Side-chain recognition in a minibinder for a DUF59 protein

The target is a DUF59 domain-containing protein from Archaea, and the sequence shown may be one domain of it. Its binding site combines helical surfaces with neighboring loops. Every structure and binding effect described here comes from prediction, and none from measurement.

Target sequence: MSTEQVDVREVQRQVSKVVDPEIGMPIVEMNLIDKLDIKGGEVDVEYHATTQYCPPVFALKISQDIRDGLMQVKGVNSVKVVVTGHYFADAINRQVNKPSTDQGAPPAEAPKQ

Starting binder, 63 residues: NLRAAFRRKLRHDIPIFEEELARMERDMAEGAREGADPGDMAMVANLYNVIRANYEMYKVMLQ

Backbone model:
């Protein structure tokens, strides 16, 4: 368990790298972030979808990118990411926030070992 | 040409589908082995099926 203080600026920097893959714009510039709460080593992020009907793979991608990015921040021990305003929100949130034994599939340029 | 641009977008999106589908497939197999909650499993499987169907439609459109 990490005893380091979480660097808030690094958390914000990681979230600001996350883009909507359909639009190519950072989700922070789209004003989608509703909550960013840091308590010790725990980070809670909530964001809303632009529409409840957007293809769920893209909402899933956004949520996974937030989680993966924040898990790289020093001092962060756990991340919870909640999307709201999407038809599949509950399913997406269950998929994103469950533990993984291998951190998911490697992307094309994934840092997977 | 709108058709060409549309096809380029579909090709750009294919790796996103493949990454997320592969992750879901692995996680569902793990959940089945570990006896994950059946309600959670059904909900995620429904999401997976929707994403898989969209992916297969993309592949057909690119043929």
């Amino acid at each position: 368990m990490s005893t380091e203080q979480v660097d808030v600026r690094e958390v914000q920097r990681q979230v600001s790298k996350v883009v909507d893959p359909e639009i190519g714009m950072p989700i922070v510039e789209m004003n989608l972030i509703d909550k960013l709460d840091i308590k010790g080593g725990e980070v809670d992020v909530e964001y809303h979808a632009t529409t409840q009907y957007c293809p769920p793979v893209f909402a899933l991608k956004i949520s996974q990118d937030i989680r993966d990015g924040l898990m790289q921040v020093k001092g962060v021990n756990s991340v919870k990411v909640v999307v709201t305003g999407h038809y599949f929100a509950d399913a997406i949130n269950r998929q994103v926030n469950k533990p993984s034994t291998d951190q998911g599939a490697p992307p094309a340029e994934a840092p997977k070992q | 040409n709108l058709r060409a641009a549309f096809r380029r977008k579909l090709r750009h999106d294919i790796p996103i589908f493949e990454e997320e589908l592969a992750r879901m497939e692995r996680d569902m197999a793990e959940g089945a082995r570990e006896g994950a909650d059946p309600g959670d499993m059904a909900m995620v499987a429904n999401l997976y099926n929707v994403i898989r169907a969209n992916y297969e439609m993309y592949k057909v459109m690119l043929q």

The site includes a nonpolar patch formed by the target's Pro56, Val57, Phe58, Leu60, Phe88, Ala91 and Ile92, along with the polar Lys61, Gln64, Asp68, Arg94 and Gln95. The binder lays two helices against it. Each variant is compared with the parent, the best design so far, and every replacement is made in the binder.

With Arg26 to Tyr in place on the first helix, predicted binding is much weaker than for the parent. Neither side chain keeps steady contact with the target, yet the binder shifts, parting its Ile16 from target Lys61 and its Asp27 from target Lys98. The effect appears to be indirect.

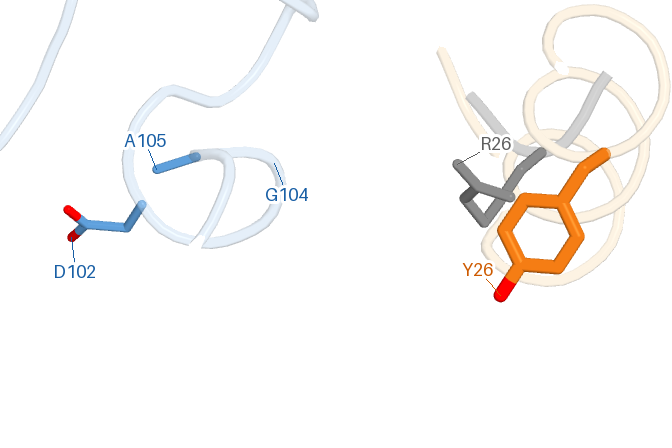
Arg26 to Tyr near target Asp102, Gly104 and Ala105, with the old side chain gray, the new one orange and target residues blue. Only one of the repeated predictions is pictured each time, with dashes for its possible hydrogen bonds; the text goes by what most predictions agree on, which may be fewer bonds.

The Arg23 to Met variant seemingly has a far lower computed affinity than the parent. The arginine hydrogen-bonds to target Gln64 and forms a salt bridge with Asp68. Methionine keeps much of the length but has no charge, and the binder can no longer be placed reliably, which suggests that the polar tip matters.

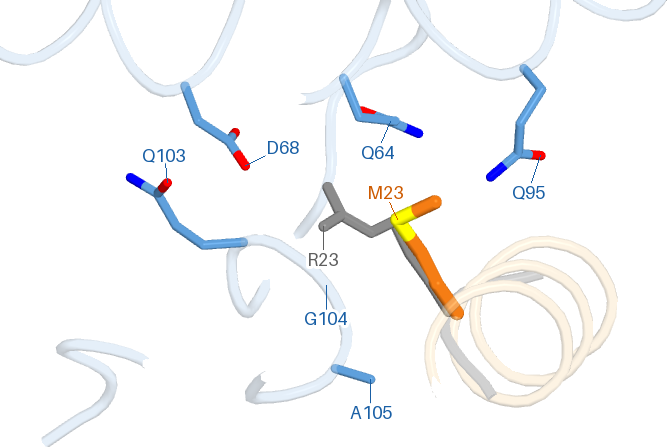
Arg23 to Met, overlaid on the parent's position, with target residues including Gln64 and Asp68.

Owing to Asp13 to His, Phe17 to Val and Glu20 to His, the modelled interaction is undermined. His13 and Val17 keep their target partners, Phe58 and Val57. His20 retains Leu60 but trades Val57 for Lys61 and Gln64, while the binder's Ile51 leaves target Pro56. Poorer coverage of the nonpolar patch may be responsible, though no one replacement can be blamed.

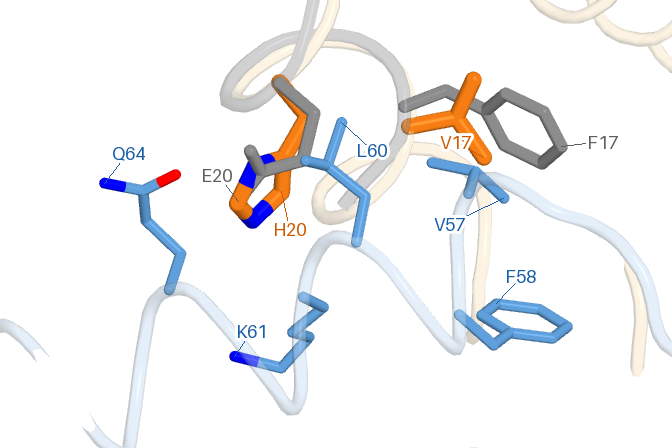
Glu20 to His and Phe17 to Val beside target Val57, Phe58, Leu60, Lys61 and Gln64.

With Leu47 to Val, binding is expected to be much weaker. From the second helix, the leucine nestles among target Pro56, Phe88, Ala91 and Ile92. Valine yields no dependable complex, probably because its shorter, β-branched side chain fits this hollow poorly.

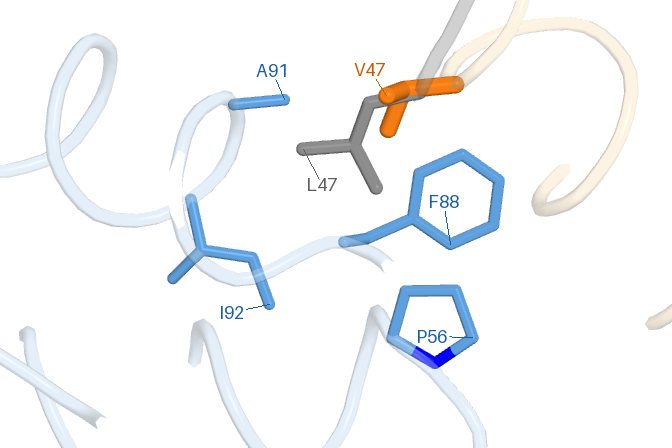
Leu47 to Val among target Pro56, Phe88, Ala91 and Ile92.

For the variant combining Phe17 to Leu, Glu19 to Lys and Leu47 to Phe, predicted affinity is far lower. Its position on the target is uncertain. Lys19 would put a positive charge where glutamate pairs with target Lys61, Phe47 may crowd the hollow, and Leu17 offers target Val57 less surface. Any of these could contribute.

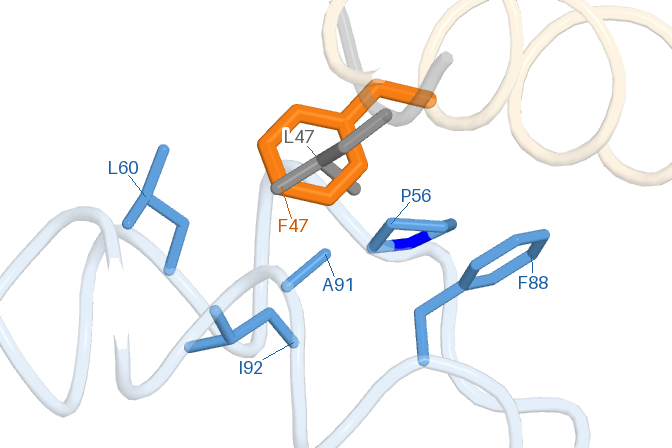
Leu47 to Phe among target Pro56, Leu60, Phe88, Ala91 and Ile92.

As a result of Asp13 to Phe, the computed interaction is reinforced. The aspartate rests against target Phe58, and the new ring keeps that contact while also reaching Glu22. An aromatic partner plausibly suits Phe58 better than a carboxylate, which is costly to shield from water. This variant becomes the parent.

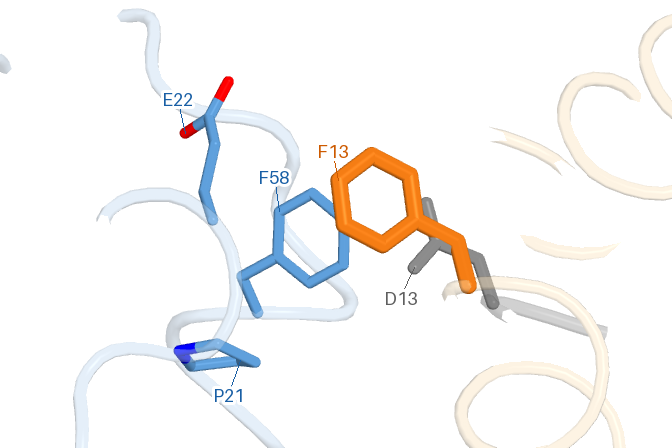
Asp13 to Phe beside target Pro21, Glu22 and Phe58.

With Phe13 to Arg, Glu19 to Leu and Arg23 to Asn together, predicted binding is much weaker than for the new parent. No reliable binding arrangement emerges. The variant gives up the ring against target Phe58 and the charges that pair with Lys61 and Asp68, so the loss may have several sources.

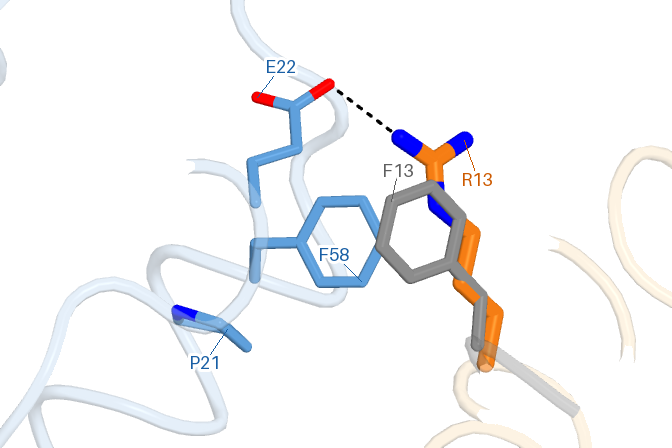
Phe13 to Arg beside target Pro21, Glu22 and Phe58.

The variant bearing Phe13 to Ile, Glu19 to Asp and Glu20 to Arg appears to have a far lower modelled affinity. Its placement is again unresolved. Besides the loss of the ring, the shorter Asp19 may struggle to reach target Lys61, and Arg20 would bring a like charge close to that lysine.

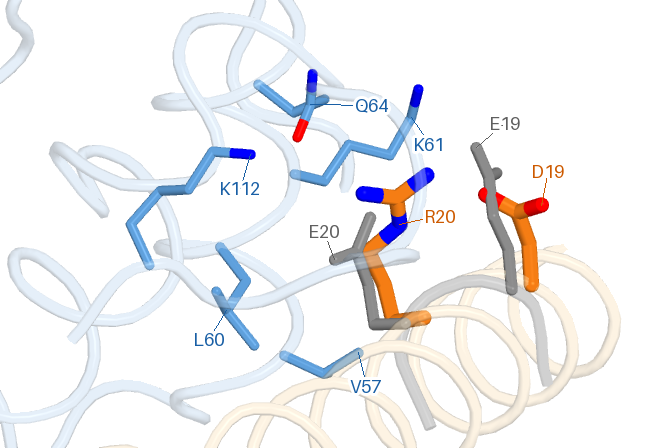
Glu20 to Arg and Glu19 to Asp, with target Val57, Leu60, Lys61, Gln64 and Lys112.

Through Val44 to Ala, Asn46 to Gln and Val50 to Ile, the predicted interaction is weakened. Ala44 only grazes target Gln95, against which valine sits firmly. Gln46 loses the asparagine's faint contact with target Phe88, although Ile50 still meets that ring. The binder's Asp40 also stops packing against target Arg94, suggesting a looser second helix.

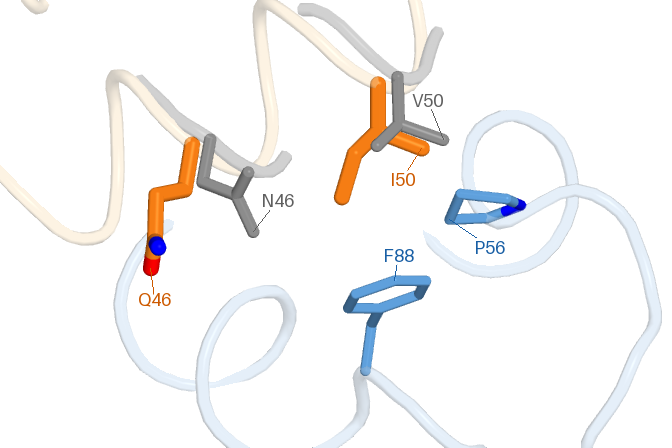
Val50 to Ile and Asn46 to Gln near target Pro56 and Phe88.

With Glu34 to Arg, expected binding is about the same as for the parent, which is retained. The glutamate merely brushes target Thr101, and the arginine finds no lasting partner. Charge seems to matter little at this edge of the interface.

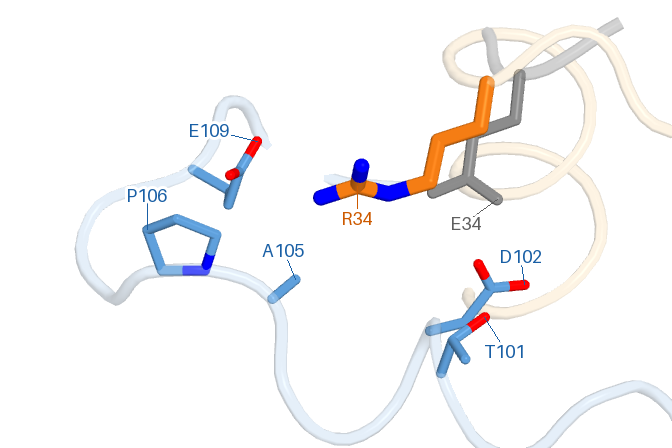
Glu34 to Arg near target Thr101, Asp102, Ala105, Pro106 and Glu109.

For the variant with Arg23 to Gln, Met24 to Lys and Leu47 to Phe, computed affinity is far lower. The binder finds no well-defined position. Gln23 cannot form the salt bridge to target Asp68, Lys24 puts a charge where methionine lies against Leu60 and Gln95, and Phe47 again enlarges the side chain in the hollow. Their separate effects are unknown.

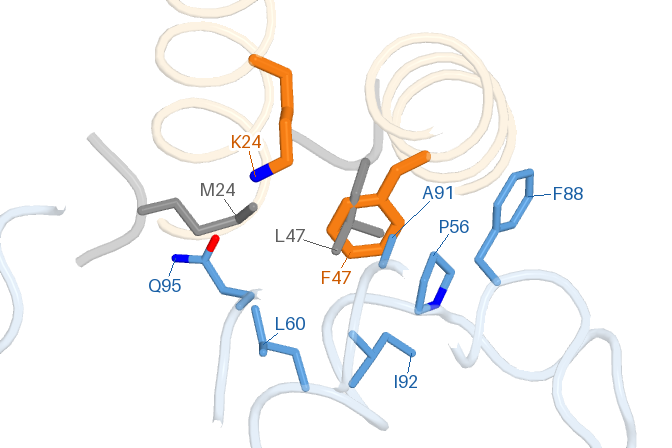
Leu47 to Phe and Met24 to Lys, with target Pro56, Leu60, Phe88, Ala91, Ile92 and Gln95.

Because of Phe13 to Val, Phe17 to Glu and Asp27 to Pro, the modelled interaction is severely undermined. The complex cannot be modelled with confidence. The rings covering target Phe58 and Val57 are gone, as is the carboxylate that bonds to Gln95 and Lys98. Proline, lacking a backbone amide hydrogen, may also distort the first helix.

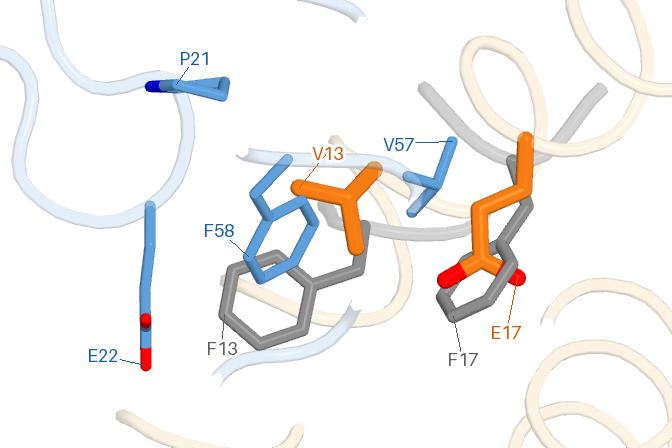
Phe13 to Val and Phe17 to Glu beside target Pro21, Glu22, Val57 and Phe58.

With Glu25 to Arg, Ala29 to Arg and Val44 to Ile in place, predicted binding is stronger. Positions 25 and 29 have no steady target contact before or after, whereas Ile44 adds target Arg94 to the valine's contact with Gln95. The extra packing is a plausible cause, but the arginines could act indirectly. All three pass into the new parent.

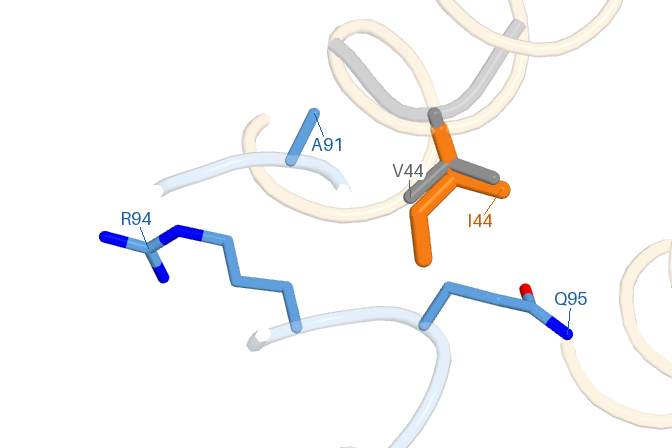
Val44 to Ile beside target Ala91, Arg94 and Gln95.

The His12 to Phe variant seemingly matches the parent in computed affinity. Either ring only skims target Pro21, so the added hydrophobicity has little to act on. The parent stays as it is.

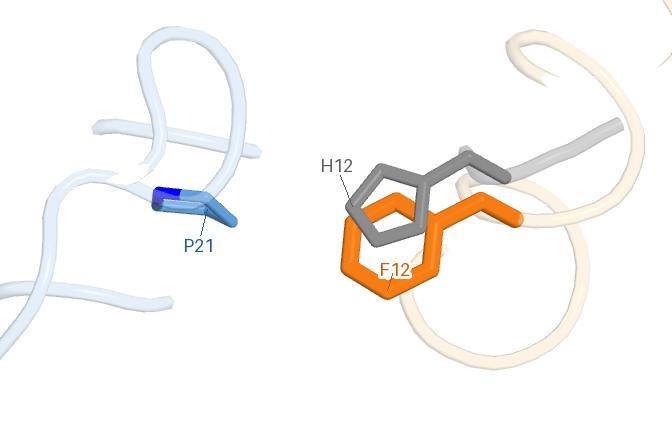
His12 to Phe near target Pro21.

After Lys9 to Arg, the predicted interaction is essentially undisturbed. The lysine makes only glancing contact with target Glu22, while the arginine hydrogen-bonds to its backbone. A bond at the rim competes with water and may bring little net gain. The replacement is not kept.

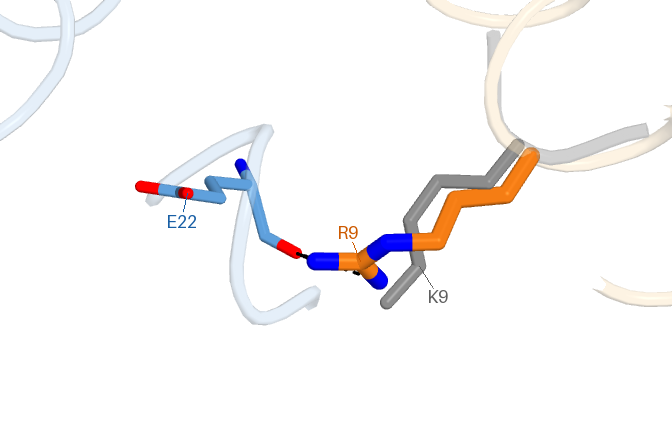
Lys9 to Arg near target Glu22.

With His12 to Phe, Glu20 to Met and Asp27 to Ser, modelled binding is stronger than for the parent. Met20 keeps the glutamate's contacts with target Val57 and Leu60 and extends to Lys61 and Gln64. Ser27 preserves the hydrogen bond to target Gln95 and rests against Lys98, while Phe12 still just skims Pro21. Elsewhere, the binder's Arg23 loses its hydrogen bond to Gln64, Ile44 leaves Gln95, and Glu19 comes near the like-charged target Asp68.

Since Phe12 alone makes little difference, the gain probably involves Met20 or Ser27. A flexible nonpolar chain should suit Val57 and Leu60, but its effect is not isolated. This variant becomes the parent.

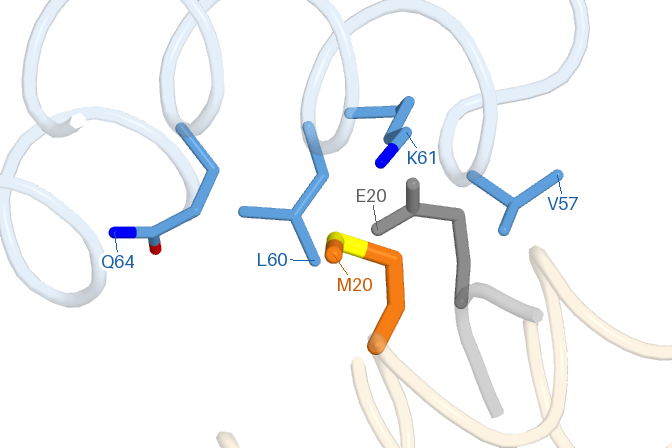
Glu20 to Met beside target Val57, Leu60, Lys61 and Gln64.

For the variant carrying Lys9 to Asn, Ile16 to Lys and Ile44 to Met, expected affinity is far lower. The binder has no trustworthy placement. Ile16 lies against target Pro21 and Lys61, where a lysine could face both burial and repulsion. Asn9 alters a marginal contact with Glu22 and Met44 reshapes the side chain against Arg94, so they may share the responsibility.

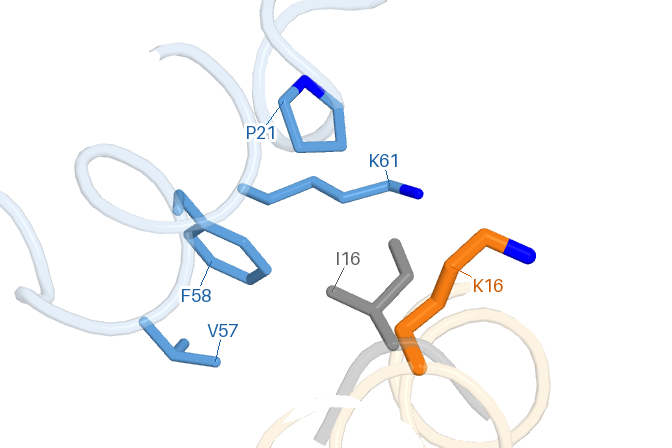
Ile16 to Lys, overlaid on the parent's position, with target Pro21, Val57, Phe58 and Lys61.

Due to Glu18 to Gln, Ile44 to Leu and Leu47 to Ile, the computed interaction is weakened. Position 18 stays clear of the target, and Leu44 meets target Gln95 in place of Arg94. Ile47 keeps the leucine's partners, Pro56, Phe88, Ala91 and Ile92. Altered branching may impair the fit, but the contacts do not settle the cause.

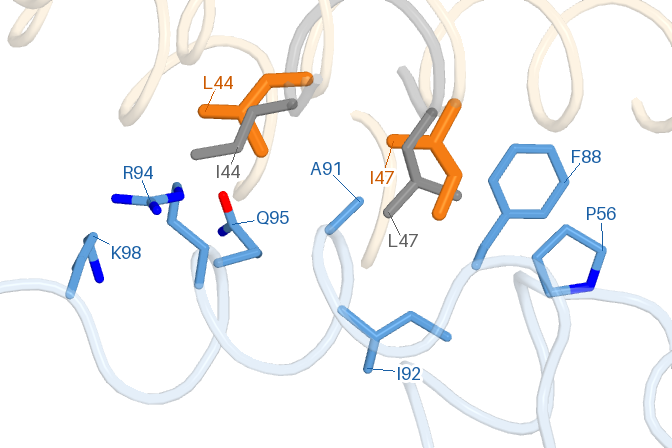
Leu47 to Ile and Ile44 to Leu, with target Pro56, Phe88, Ala91, Ile92, Arg94, Gln95 and Lys98.

The best design overall carries His12 to Phe, Asp13 to Phe, Glu20 to Met, Glu25 to Arg, Asp27 to Ser, Ala29 to Arg and Val44 to Ile. It is predicted to bind far better than the starting binder, and its interface is modelled with confidence.

Final binder: NLRAAFRRKLRFFIPIFEEMLARMRRSMREGAREGADPGDMAMIANLYNVIRANYEMYKVMLQ

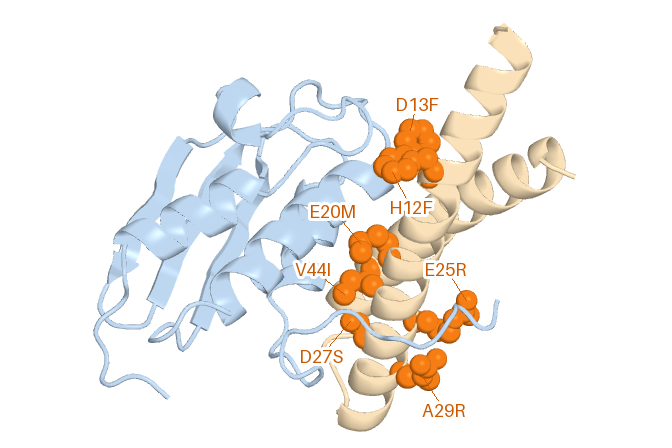
The final complex, with the target pale blue, the binder pale orange and side chains that differ from the start as orange spheres.

The predictions favor a binder that covers the target's nonpolar patch with well-fitted side chains. Leu47 suits the hollow formed by target Pro56, Phe88, Ala91 and Ile92, and Phe13 suits Phe58. The binder's Ile16, Phe17, Met24, Val50 and Ile51 extend this surface. Met20 against target Val57 and Leu60, Ile44 against Arg94 and Ser27 bonded to Gln95 are favored too, though only as parts of combined changes.

Around the patch, the models favor complementary charges: the binder's Arg23 for target Asp68 and, on less direct evidence, Glu19 for Lys61 and Asp40 for Arg94. They argue against removing the charge at position 23, changing the size or branching of Leu47, or putting tyrosine at 26, even though that position makes no steady contact. Combined variants also caution against new charges on the nonpolar face and proline within the first helix. Rim positions 9, 12 and 34 tolerate the single replacements tried, with no clear predicted gain.